# Substitutions in a minibinder against human FKBP3

The binder covers an extended surface of the human peptidyl-prolyl cis-trans isomerase FKBP3: an acidic segment, a pair of prolines and the strand that follows them. The third strand of the 74-residue minibinder runs along this surface, pairing backbone to backbone, while its first helix lies against the acidic segment.

Target sequence: AAAVPQRAWTVEQLRSEQLPKKDIIKFLQEHGSDSFLAEHKLLGNIKNVAKTANKDHLVTAYNHLFETKRFKGTESISKVSEQVKNVKLNEDKPKETKSEETLDEGPPKYTKSVLKKGDKTNFPKKGDVVHCWYTGTLQDGTVFDTNIQTSAKKKKNAKPLSFKVGVGKVIRGWDEALLTMSKGEKARLEIEPEWAYGKKGQPDAKIPPNAKLTFEVELVDID

Starting binder: GYERLFRRAERLARRSVEREARRYGRFRLRMEVREREDDRRGVTGTFDFRVGYERDGREVYRYYARRVRVRFRN

All structures and binding changes here are computed predictions, not measurements. Each trial is compared with the baseline, the best design so far. Substitutions are always in the binder.

## Trial 1: R34I + R62H

Arg34 forms a salt bridge with target Glu176 but lies near target Arg172; Arg62, in the third strand, rests on target Pro108 and Thr111. The R34I + R62H variant is predicted to bind worse and is dropped. His62 keeps both partners, whereas Ile34 has none. The lost salt bridge may contribute, but neither substitution is tested alone.

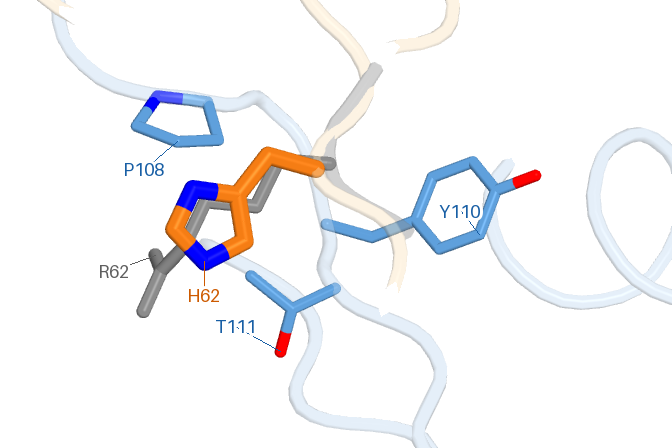
R62H beside target Pro108, Tyr110 and Thr111, with the old side chain gray, the new one orange and target residues blue. Throughout, dashed lines are the polar contacts of just the one model drawn; the discussion ignores those that don't recur across predictions.

## Trial 2: E35H + V68S

Glu35, in the first strand, grazes target Glu75 and Ile77; Val68, in the third, grazes target Thr102 and Leu103. E35H + V68S is binding-neutral in the model, so the baseline stands. His35 makes no lasting contact, and Ser68 settles against target Leu103. Neither original side chain appears essential.

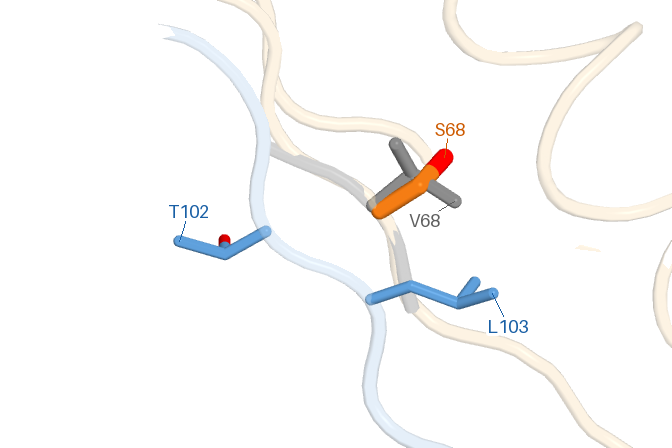
V68S beside target Thr102 and Leu103.

## Trial 3: R58L + Y64W

In the third strand, Arg58 brushes target Val114 and Leu115, and Tyr64 covers target Pro107 and Pro108. Relative to the baseline, R58L + Y64W is expected to bind worse and is discarded. Leu58 only skims target Val114, and Trp64 retains just Pro108. Aromatic rings stack well on proline, but the larger indole may fit this pair poorly.

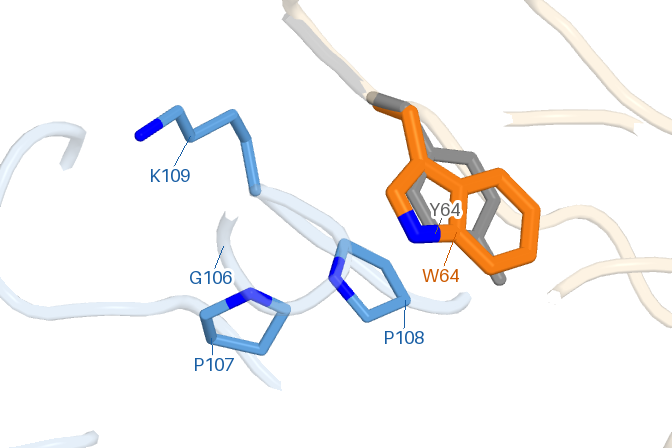
Y64W beside target Pro107 and Pro108.

## Trial 4: E32Q

Glu32, in the first strand, lightly touches target Ile77, Ser78 and Lys79. E32Q gives parity in predicted affinity and is not adopted. Gln32 has no stable partner, and the negative charge apparently adds little.

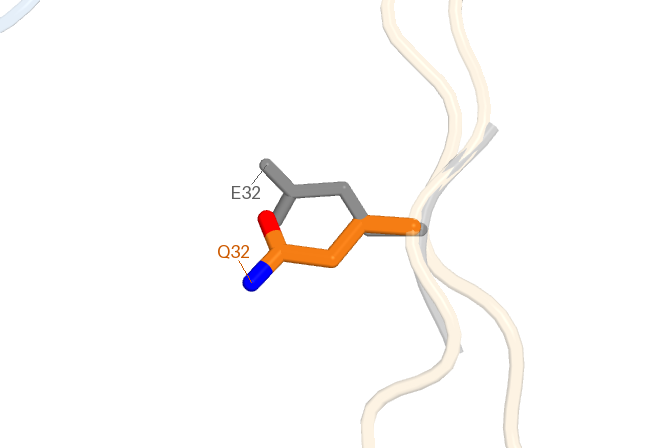
E32Q, with no target residue close enough to draw.

## Trial 5: V33S

Neighbouring Val33 forms a backbone hydrogen bond with target Ser78. The V33S variant is predicted to bind about as well, leaving the baseline unchanged. The binder shifts and Ser33 loses that bond, suggesting it is dispensable.

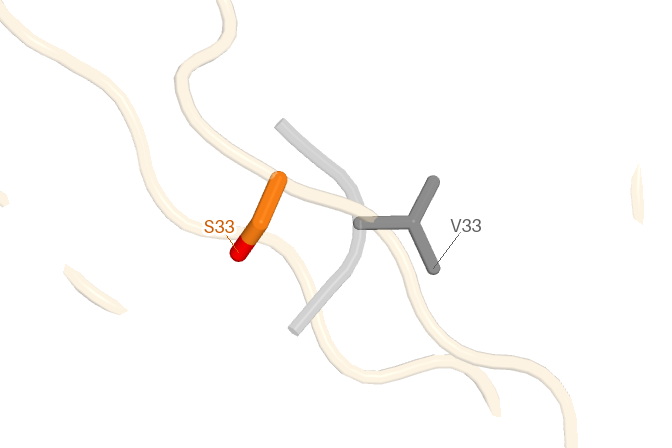
V33S, with no target residue in range.

## Trial 6: Y2R

Tyr2, in the first helix, lies against target Asp34 and Ser35, hydrogen-bonding to the former. Y2R is computed to be binding-neutral and is set aside. Arg2 finds no lasting partner, so this end of the helix is probably not an anchor.

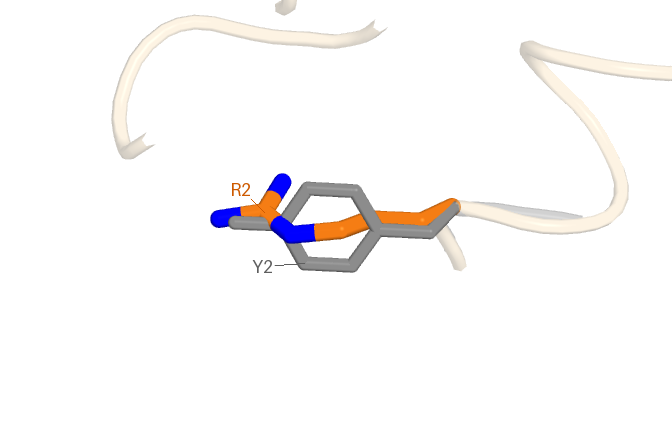
Y2R, with no target residue near enough to show.

## Trial 7: E32Q + A65R

E32Q returns alongside a substitution at third-strand Ala65, which scarcely reaches target Asp104 and Lys109. Relative to the baseline, E32Q + A65R is predicted to bind better, and both are carried forward.

Gln32 again lacks a partner. Arg65 lies along target Lys109, despite the nearby positive charge of target Arg172. Because E32Q alone is neutral, A65R is the likely source of the gain, perhaps because its long aliphatic stem supplies packing that alanine cannot.

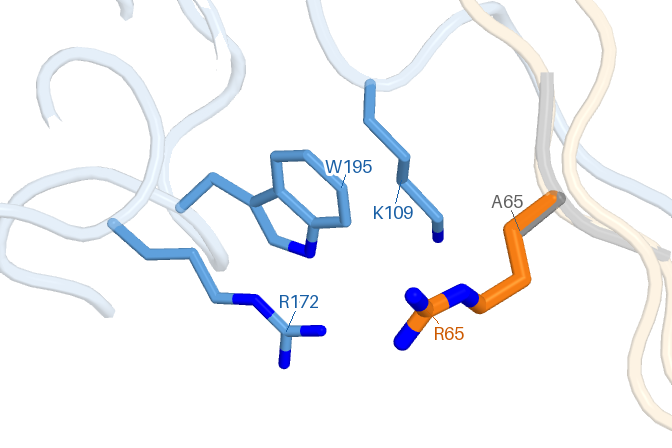
A65R beside target Lys109, Arg172 and Trp195.

## Trial 8: V70A

Val70, in the third strand, rests against target Glu101. V70A leaves predicted affinity level and is not kept. Ala70 still reaches that glutamate, so a methyl group seems sufficient.

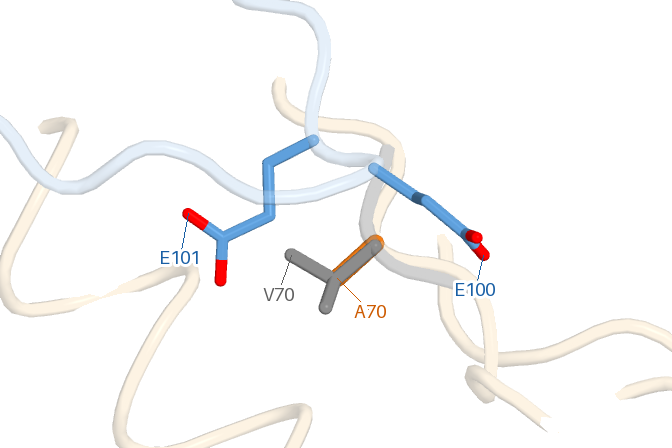
V70A beside target Glu100 and Glu101.

## Trial 9: R58E + Y64F

Arg58 now rests on target Leu115, and Tyr64 on the target's proline pair. The R58E + Y64F variant is expected to bind about as well, so the baseline stays. Glu58 forms a salt bridge with target Arg188, without net benefit. Phe64 covers both prolines, suggesting that the ring matters more than the hydroxyl.

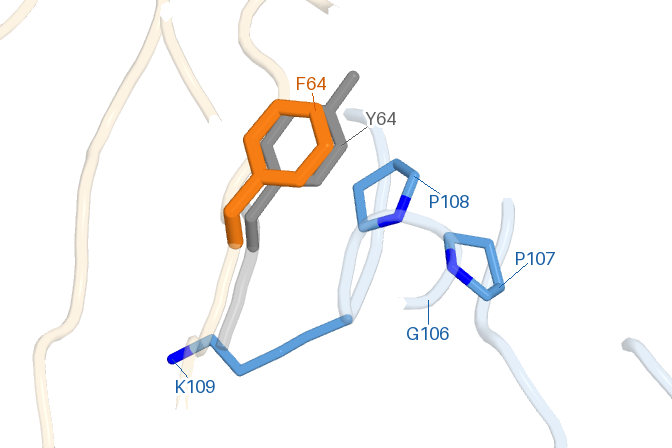
Y64F beside target Pro107 and Pro108.

## Trial 10: S16A + R41D

Ser16, in the helix, hydrogen-bonds to target Glu105, while loop residue Arg41 has no regular partner. S16A + R41D is a predicted loss for binding and is rejected. Ala16 lacks the bonding hydroxyl, and binder Arg19 also loses its salt bridge to Glu105. This looser hold may explain the loss, although Asp41, also without a partner, could act through its reversed charge.

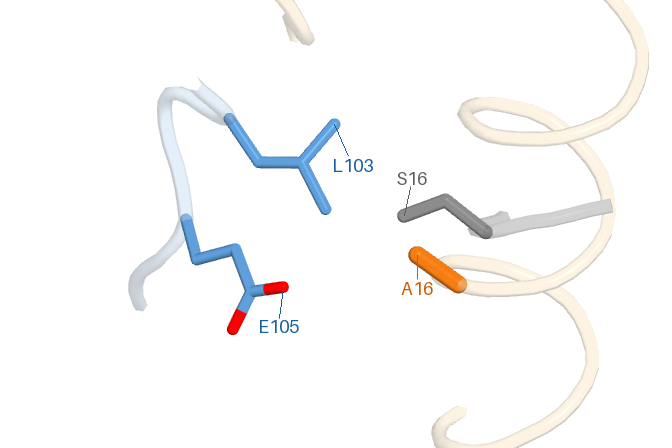
S16A beside target Leu103 and Glu105.

## Trial 11: R58I + V68A

Arg58 contacts target Leu115, and Val68 skims target Thr102 and Leu103. Relative to the baseline, R58I + V68A is modelled to bind better and becomes the new baseline.

Ile58 sits against target Ser113, while Ala68 remains marginal to the interface. Isoleucine is β-branched and favors strand conformations, so it may steady the pairing strand better than the leucine or glutamate tried earlier. Credit cannot, however, be assigned to either substitution alone.

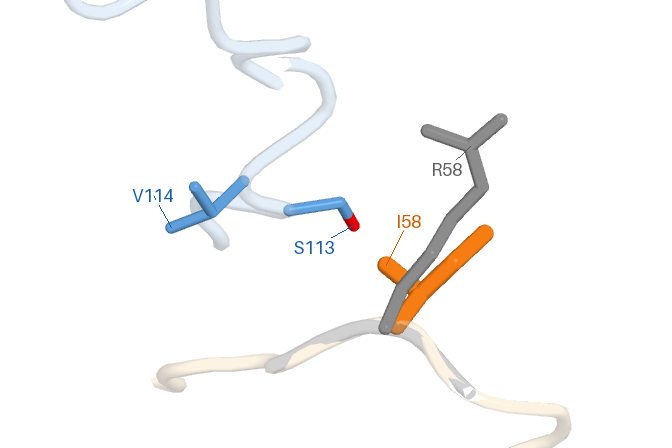
R58I beside target Ser113 and Val114.

## Trial 12: R19K + R40E

Helix residue Arg19 forms a salt bridge with target Glu105; loop residue Arg40 has no consistent contact. R19K + R40E gives parity in predicted affinity and is not retained. Neither new side chain engages the target, suggesting that this salt bridge is expendable.

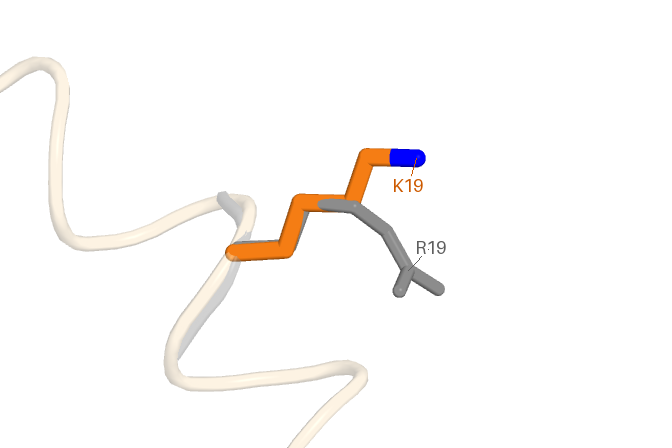
R19K, with no target residue close enough to draw.

## Trial 13: R8S + R71N

Arg8 in the helix and Arg71 in the third strand form salt bridges with target Glu101 and Glu100, respectively. The R8S + R71N variant is predicted to bind about as well, and the baseline holds. Ser8 disengages, but Asn71 keeps the backbone pairing and adds hydrogen bonds to target Ser99 and Glu100, possibly offsetting the lost charge pairs.

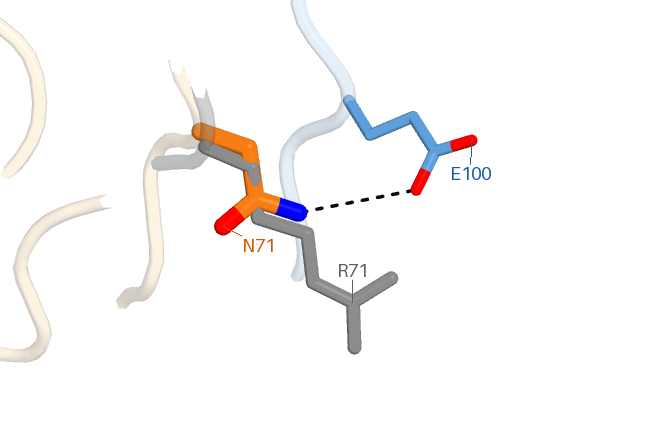
R71N beside target Glu100.

## Trial 14: S16H + R69Y

Ser16 hydrogen-bonds to target Glu105, and third-strand Arg69 pairs with the backbone of target Thr102. S16H + R69Y is binding-neutral in the model and is not adopted. His16 keeps the hydrogen bond and reaches target Leu103; Tyr69 keeps the pairing and meets target Leu43. Preserving both interactions may explain the tolerance.

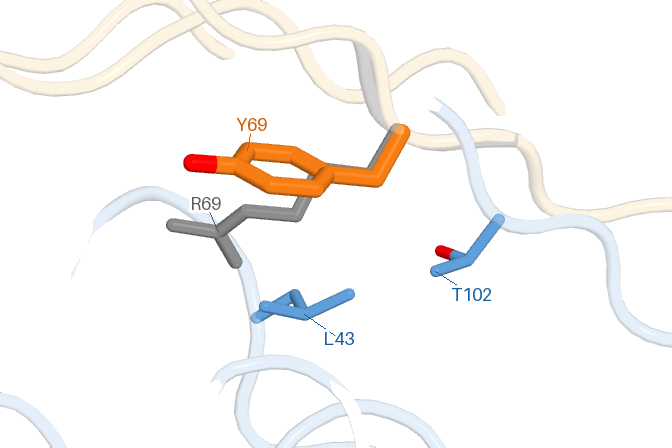
R69Y beside target Leu43 and Thr102.

## Trial 15: V70A

Val70 still contacts target Glu101 when this substitution recurs. Relative to the current baseline, V70A is expected to bind about the same, and valine stays. This time Ala70 merely brushes target Glu100, suggesting that packing here contributes little.

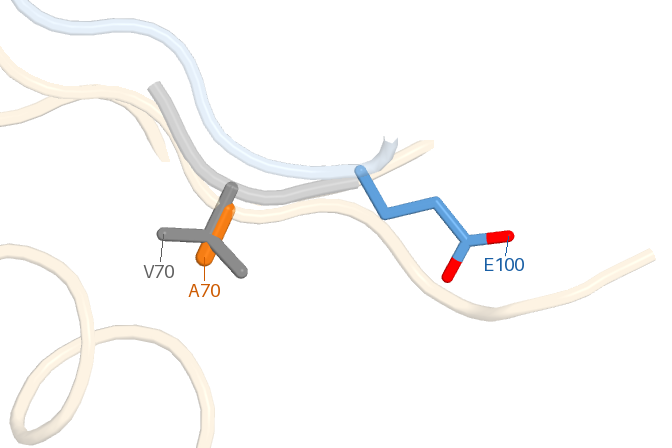
V70A beside target Glu100.

## Trial 16: R65P + A68V

Arg65 lies along target Lys109, and Ala68 grazes target Thr102 and Leu103. R65P + A68V brings a loss in predicted affinity and is discarded. Pro65 still touches Lys109 and Val68 remains peripheral, but binder Tyr63 loses contact with target Thr180. Proline lacks an amide hydrogen and may distort the strand, although restoring valine could also contribute.

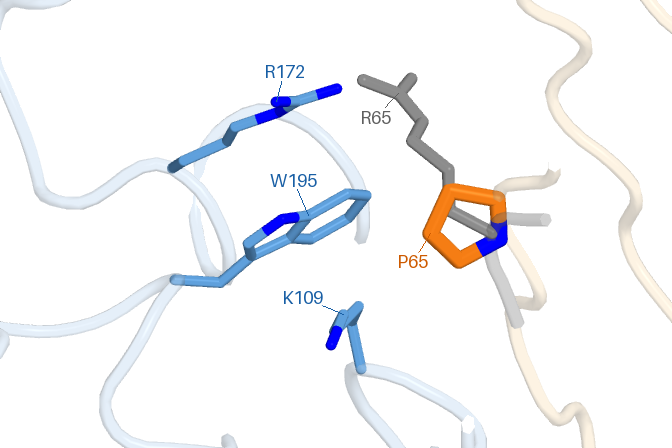
R65P beside target Lys109, Arg172 and Trp195.

## Trial 17: T46I

Thr46, in the second strand, has no stable target contact. The T46I variant is predicted to bind slightly better and is kept. Ile46 also lacks a partner, so its own contacts do not explain the gain. The effect may be indirect, as the binder shifts and its Arg67 gains a salt bridge with target Asp104.

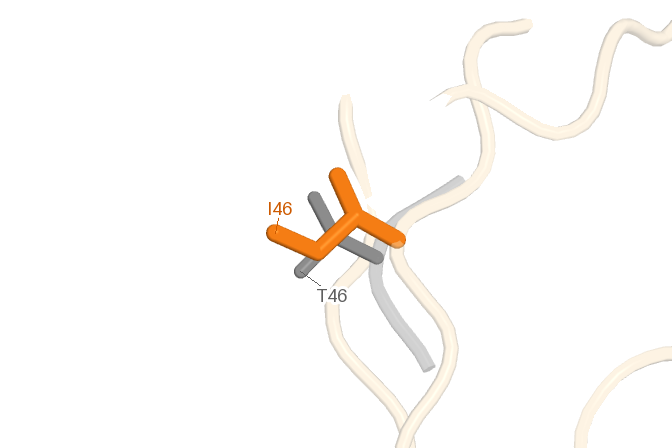
T46I, with no target residue in range.

## E32Q + T46I + R58I + A65R + V68A

The best design combines these substitutions. It is predicted to bind far better than the starting binder, with moderate confidence in the modelled interface.

Final binder: GYERLFRRAERLARRSVEREARRYGRFRLRMQVREREDDRRGVTGIFDFRVGYERDGIEVYRYYRRRARVRFRN

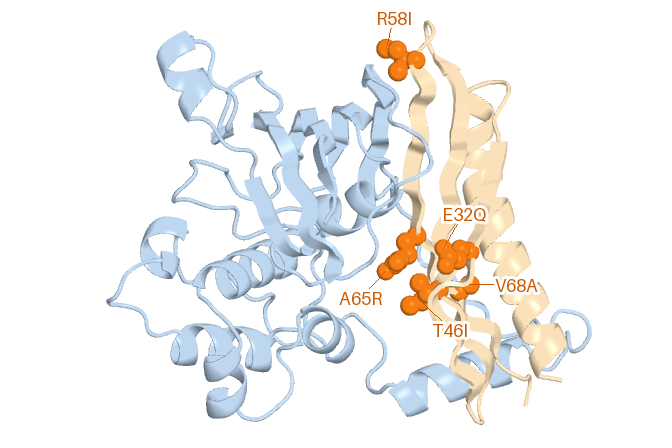
The final complex, with the target pale blue, the binder pale orange and the substituted side chains as orange spheres.

## What FKBP3 wants from a binder

The predictions favor a continuous third strand, with binder residues 59, 61, 63, 67, 69 and 71 pairing with the target backbone between Glu100 and Val114. Aromatic side chains add packing: Tyr61 on target Lys112 and Val114, Tyr63 on target Tyr110 and Thr180, and tyrosine or phenylalanine at binder position 64 on the proline pair.

On the binder, they also favor arginine's long side chain at 65, isoleucine at 58 together with alanine at 68, and, slightly, isoleucine at 46. Position 16 appears to need a hydrogen-bond donor for target Glu105, whereas positions 2, 32, 33 and 70 tolerate the changes tried.

The predictions argue against proline at 65, tryptophan at 64, alanine at 16 and the R34I + R62H combination, with the caution that each of these losses comes from a double substitution.